# Designing a minibinder against HmoA

The target is HmoA, a bacterial heme-degrading monooxygenase. The site is a helical stretch of its surface, which an 81-residue minibinder meets with two helices.

Target sequence: MIHIWATVEIGDLEKFVGVFATAGARARRQHGSRSSRVFAVPGDPSQVRVLFEWDSREAFEGFLNDPEVRATMQSSGTVGRPDFLFLDALADLPG

Starting binder sequence: SRRLIREDRQNLQDFPLAVRIARDMAERARRKDPGSEEGARRRREMVRNIVRTALEGFLAMHREFIEGLEEELRTGKGDDD

Computed backbone of the complex, before any changes:
């Protein structure tokens, strides 16, 4: 299991959320996503951050290479290709 | 088939969840700017737009599910599950 911090530029937050929660969720389930947490950037409505938990880097790369996923991202109001930072969990801490 | 039905049951949860997400986003926005008529109008429009987009995606997915079941019935390929 791996964590991914995605930096996403968007042109339409409402479209992004609507697609991310439906077609996006289906595509992620098909490719091994375990969870997604979505954050706004205060003061910048064009920017979203997503923290993913994913089965593996290979599964995530398969997701990105799926043409249906690419079409879904284009239809979601996402601008360009998101930046992805791959992270290993180090610790879970109270507070 | 059982596999297609299980997948569709998972997908069925997407739309109610998207509606709850839209309402939660509107409530968070209201708490940050509680007092304006313009803000209230924008929050209502936000909820409508998210829900419309989610509904369109939900219906497209269910159309694909029905087509999949019809194909399995026509060809017999759904008997493995």
């Amino acid at each position: 299991m791996i964590h991914i911090w995605a930096t996403v530029e968007i042109g339409d937050l409402e479209k992004f959320v609507g697609v991310f929660a439906t077609a996006g969720a289906r595509a992620r389930r098909q490719h091994g996503s375990r969870s997604s947490r979505v954050f706004a950037v205060p003061g910048d409505p064009s920017q979203v951050r997503v923290l993913f938990e994913w089965d593996s880097r290979e599964a995530f790369e398969g997701f990105l290479n799926d043409p249906e996923v690419r079409a879904t991202m284009q239809s979601s109001g996402t601008v360009g290709r998101p930046d992805f930072l791959f992270l290993d969990a180090l610790a879970d801490l109270p507070g | 088939s059982r596999r297609l039905i299980r997948e569709d049951r998972q997908n069925l949860q997407d739309f109610p969840l998207a509606v709850r997400i839209a309402r939660d986003m509107a409530e968070r926005a209201r708490r940050k700017d509680p007092g304006s008529e313009e803000g209230a109008r924008r929050r209502r429009e936000m909820v409508r737009n998210i829900v419309r987009t989610a509904l369109e995606g939900f219906l497209a997915m269910h159309r694909e599910f029905i087509e999949g079941l019809e194909e399995e019935l026509r060809t017999g390929k759904g008997d493995d599950d």

The site runs from the target's Leu13, Glu14 and Lys15, through a middle of small or nonpolar residues around Gly18 and Thr22, to Arg26 and Arg29.

Every structure here is computed, and every outcome comes from comparing predicted interfaces rather than from measurement. Each design is made from, and judged against, the best one so far, called the baseline. All swaps are in the binder.

## The middle of the site and the arginine end

What does swapping Ala54 to Leu, in helix 2, do?

Result: Computed binding goes down sharply. Ala54 only grazes the target's Gly18 and Thr22, and with leucine the binder has no reliable predicted placement. The helices probably lie too close here for a larger side chain.

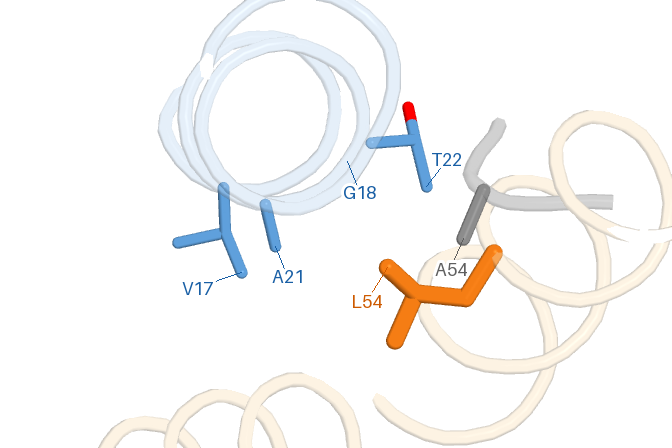
Ala54 to Leu near target Gly18 and Thr22, with the old side chain gray, the new one orange and target residues blue. The close-ups each come from a single predicted structure, whose polar contacts are dashed; only those that persist from model to model count as bonds in the text.

How do Glu7 to Gln and Asn11 to Asp in helix 1 fare alongside Thr53 to Val in helix 2?

Result: The design ranks better and becomes the baseline. Asp11 turns a hydrogen bond with the target's Arg29 into a salt bridge. Val53 rests against target Lys15 and Gly18 as threonine did, but has no hydroxyl to bury, while position 7 makes no lasting contact. No single swap can take the credit.

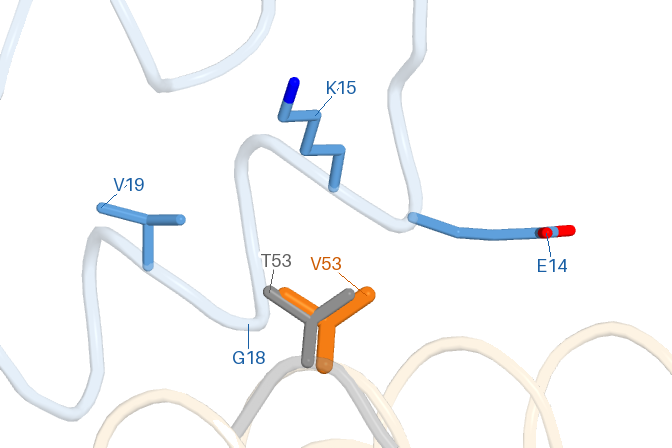
Thr53 to Val beside target Lys15, Gly18 and Val19.

What happens with Gln10 to Lys and Asp11 to Lys, neighbors in helix 1?

Result: The pair is expected to hurt badly. In the baseline, Gln10 leans on the target's Arg29 and Asp11 pairs with its charge. The new design finds no convincing fit, plausibly because the lysines repel target Arg26 and Arg29.

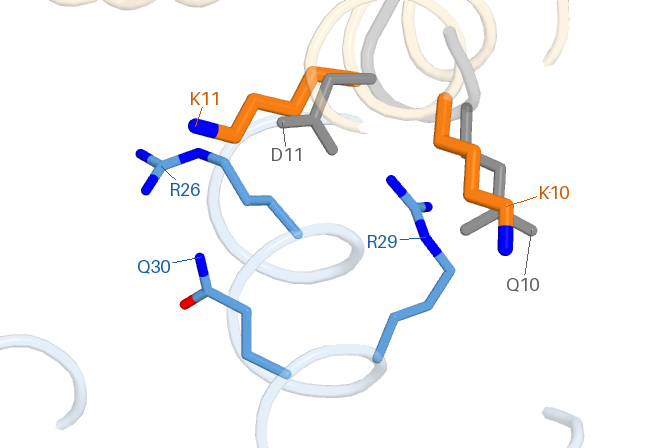
Gln10 to Lys and Asp11 to Lys near target Arg26 and Arg29.

## Around the target's Glu14 and Val17

What comes of combining Ala18 to Phe in helix 1 with Met46 to Lys and Ile50 to His in helix 2?

Result: This design ranks far worse. Ala18 brushes the target's Ala21, Met46 lies against its Glu14, and Ile50 covers its Glu14 and Val17. After the swaps, no dependable complex is predicted. Crowding at position 18 or lost nonpolar packing in helix 2 could be responsible.

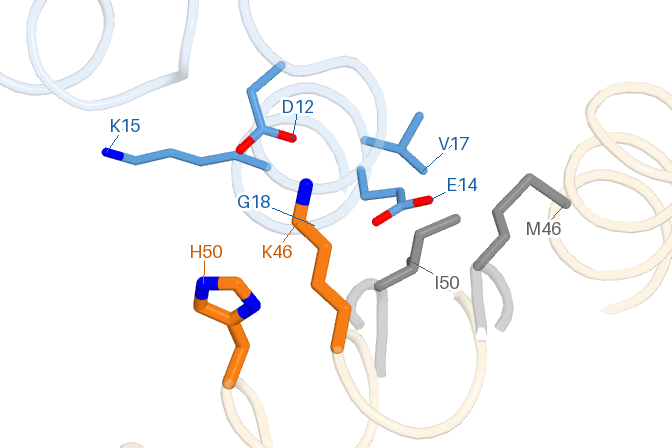
Met46 to Lys and Ile50 to His, overlaid on the baseline's pose near target Glu14 and Val17.

What about Ile50 to Arg with Phe58 to Leu, both in helix 2?

Result: Computed binding falls steeply, and the binder's placement becomes uncertain. Arginine puts a charge where isoleucine meets the target's Val17, a cost that nearby target Glu14 may not repay. Phe58 only skims target Thr22, but its loss could also matter.

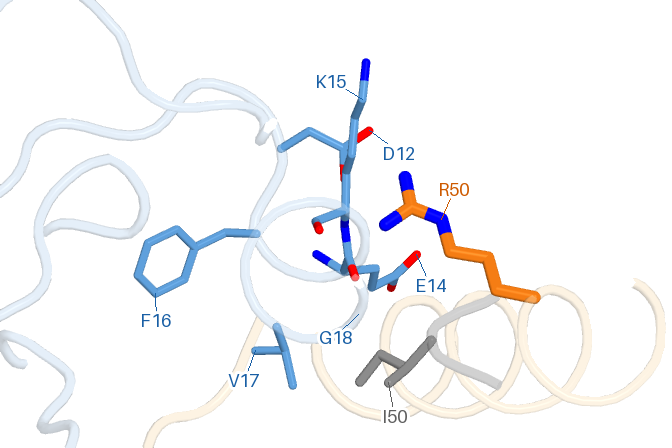
Ile50 to Arg, overlaid on the baseline's pose near target Glu14, Val17 and Gly18.

## From the target's Thr22 to Arg29

How does the binder respond to Pro16 to Leu in helix 1 and Gly57 to Asn in helix 2?

Result: Computed binding goes up, and both swaps are kept. Asn57 lightly touches the target's Val19, Thr22 and Ala23, where glycine reached only Thr22. Position 16 has no stable contact, though replacing proline may steady its helix.

Elsewhere, the binder's Gln7 settles against target Arg26, Asp11 moves its salt bridge from target Arg29 to Arg26, and Asp14 stops packing against target Thr22. Either swap could lie behind the gain.

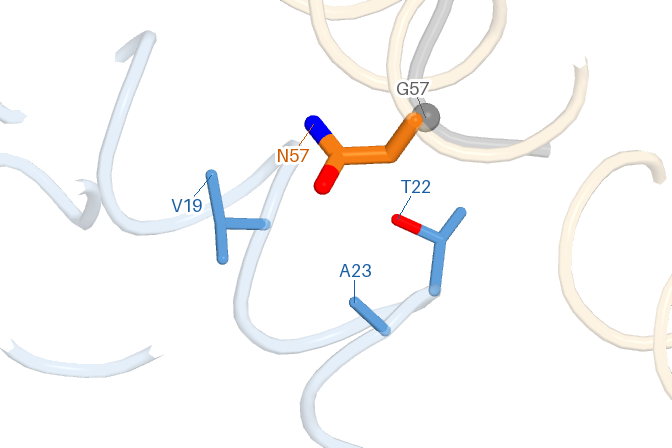
Gly57 to Asn facing target Val19, Thr22 and Ala23.

What follows from Gln10 to Glu together with Arg44 to Pro in helix 2?

Result: The pair is expected to help, giving a new baseline. Glu10 stays against the target's Arg29 and adds a salt bridge, and Asp11 regains its own bridge to that arginine. Position 44 has no regular contact before or after, so charge pairing is the likelier cause, although it is not isolated.

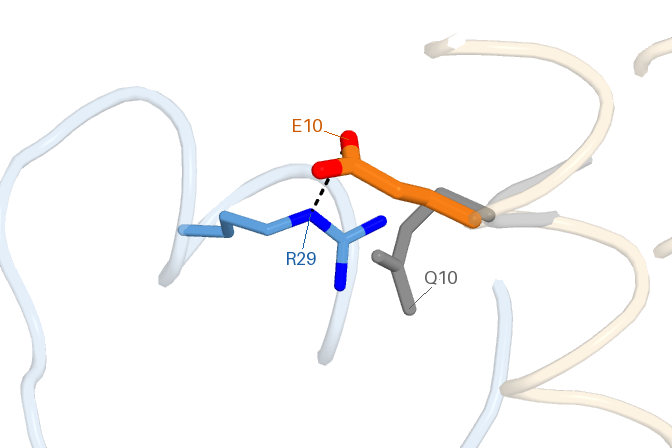
Gln10 to Glu beside target Arg29.

How does Met61 to Gln, further along helix 2, compare?

Result: It ranks worse. Methionine lies across the target's Ala23 and Arg26, whereas glutamine keeps only Arg26. The binder's Val53 picks up target Val19, but this apparently does not make up for the lost nonpolar cover.

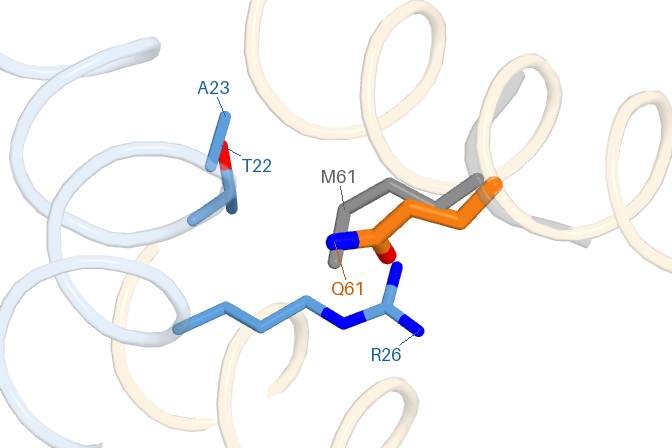
Met61 to Gln near target Thr22, Ala23 and Arg26.

What if Met61 to Gln comes with Met46 to His and Asn57 to Thr?

Result: Computed binding goes down, so the baseline stands. His46 adds a hydrogen bond to the target's Glu14, and Thr57 sits against its Thr22 and Ala23. However, Gln61 makes only glancing contacts, and the binder's Asp11 loses its bridge to target Arg29. New contacts in one place need not improve the whole interface.

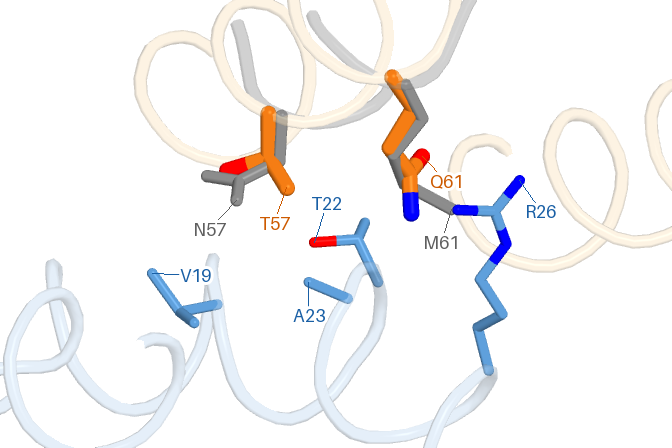
Asn57 to Thr and Met61 to Gln near target Thr22, Ala23 and Arg26.

## Facing the target's small central residues

What is the effect of Phe15 to Asn in helix 1?

Result: The swap is expected to hurt greatly. Both side chains just brush the target's Thr22, so the contacts do not explain it. The ring may support the binder's own fold.

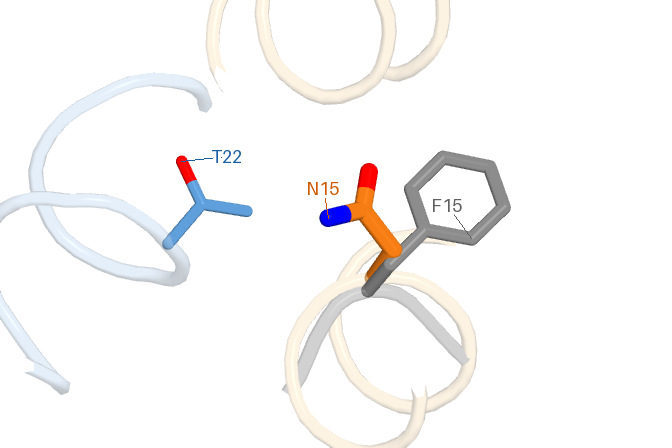
Phe15 to Asn beside target Thr22.

Where does Ala54 to Asn leave the design?

Result: It ranks far worse, with no trustworthy placement. Polar asparagine fares like nonpolar leucine opposite the target's Gly18 and Thr22, which suggests that size is the problem.

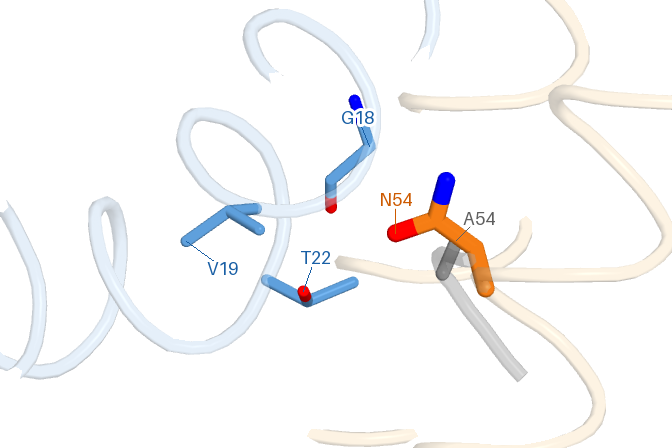
Ala54 to Asn, overlaid on the baseline's pose near target Gly18, Val19 and Thr22.

And Ala18 to Asn, on the other helix?

Result: Computed binding drops a long way. Alanine lightly meets the target's Ala21 and Thr22, while asparagine leaves the complex poorly defined. A faint contact may mark a tight space that only a small residue fits.

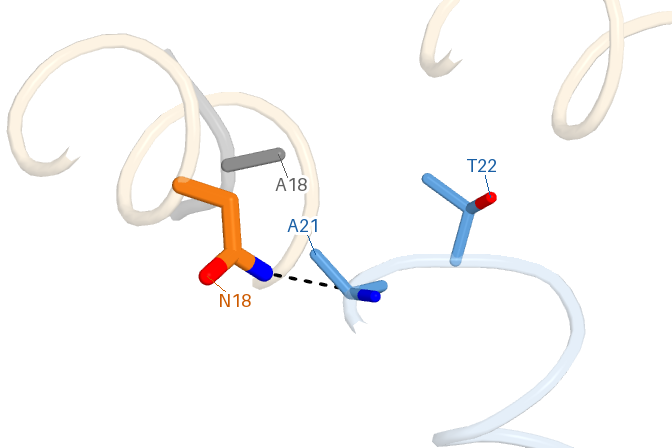
Ala18 to Asn near target Ala21 and Thr22.

## The charged ends and helix 1

What do Glu10 to Lys and Ile50 to Glu do together?

Result: The design ranks far below the baseline, and no clear binding arrangement emerges. Lys10 would face the target's Arg29 with a like charge instead of a salt bridge. Glu50 would replace nonpolar packing with an acid beside target Glu14 and Val17. Either change might be enough.

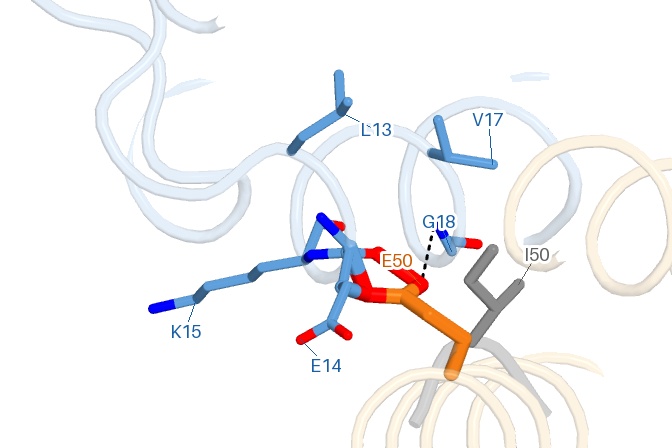
Ile50 to Glu near target Glu14 and Val17.

How does Asp11 to Asn, a return to the starting residue, turn out?

Result: Computed binding rises, and the swap joins the baseline. Salt bridges to the target's Arg26 and Arg29 give way to a hydrogen bond with Arg29. Meanwhile, the binder's Glu64 pairs with target Arg26, and Asn57 settles onto target Ala23. With Glu10 and Asp14 nearby in the binder, another acid may be unnecessary. Asp11 first arrived with other swaps and before Glu10, so it was never shown to help alone.

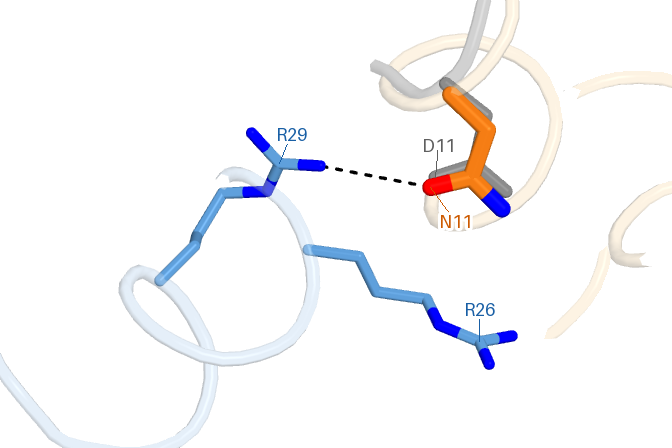
Asp11 to Asn beside target Arg26 and Arg29.

What changes with Glu10 to Leu and Asp14 to Glu?

Result: These swaps are expected to hurt severely. Leu10 still touches the target's Arg29 but cannot pair with its charge. The binder's longer Glu14 keeps the bridge to Arg29 and reaches target Ala25, while its Glu64 ends up near the like-charged target Glu68. The lost bridge and new repulsion may both contribute.

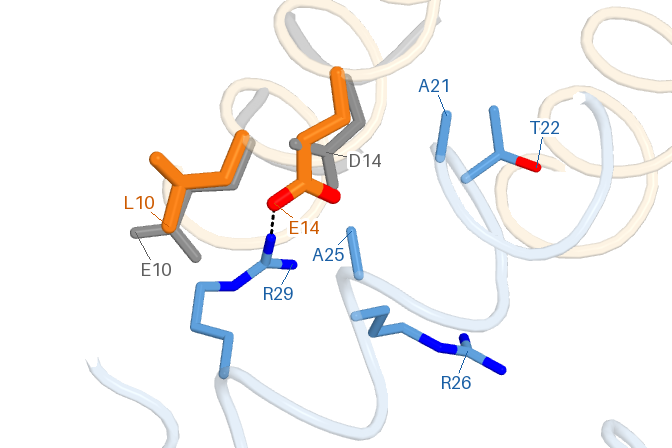
Glu10 to Leu and Asp14 to Glu near target Ala25 and Arg29.

What does Phe15 to Pro do?

Result: Computed binding goes down heavily. Phenylalanine only grazes the target's Thr22, yet with proline the binder cannot be placed reliably. Proline may distort the helix, but asparagine also fares badly here, so losing the ring is a plausible shared cause.

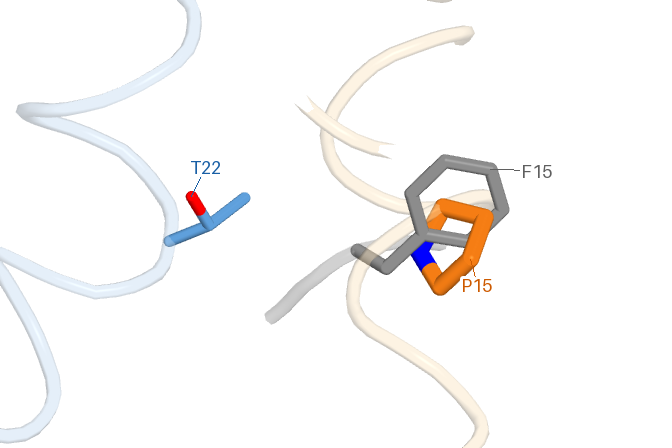
Phe15 to Pro beside target Thr22.

## What this target wants

The best design is the baseline formed by Asp11 to Asn. It ranks far better than the start, and its interface is confidently predicted. It carries Glu7 to Gln, Gln10 to Glu, Pro16 to Leu, Arg44 to Pro, Thr53 to Val and Gly57 to Asn.

Final binder sequence: SRRLIRQDRENLQDFLLAVRIARDMAERARRKDPGSEEGARRRPEMVRNIVRVALENFLAMHREFIEGLEEELRTGKGDDD

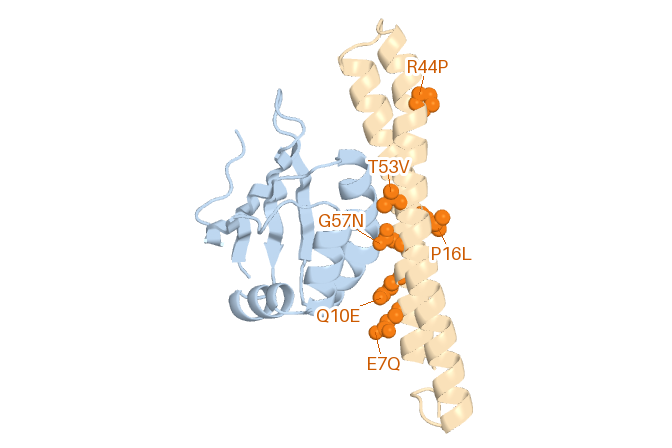
The final complex, with the target pale blue, the binder pale orange and side chains that differ from the start as orange spheres.

The predictions favor complementary charges and hydrogen bonds at both ends of the site. The binder's Glu10, Asp14 and neutral Asn11 surround target Arg29, and its Glu64 pairs with target Arg26. At the other end, the binder's Arg42 and Asn49 engage target Glu14.

Along the interface, they favor nonpolar packing: binder Met25, Met46 and Ile50 over the target's Glu14 and Val17 patch, Val53 over target Lys15, Gly18 and Val19, and Met61 over target Thr22, Ala23 and Arg26. The binder's Asn57 adds contact with target Ala23.

They also favor keeping the binder's Ala18 and Ala54 small and retaining Phe15, however light their contacts look. They argue against a polar replacement for Met61 and, on evidence from combined swaps only, against lysines facing the target's arginines or polar and charged residues in place of Ile50.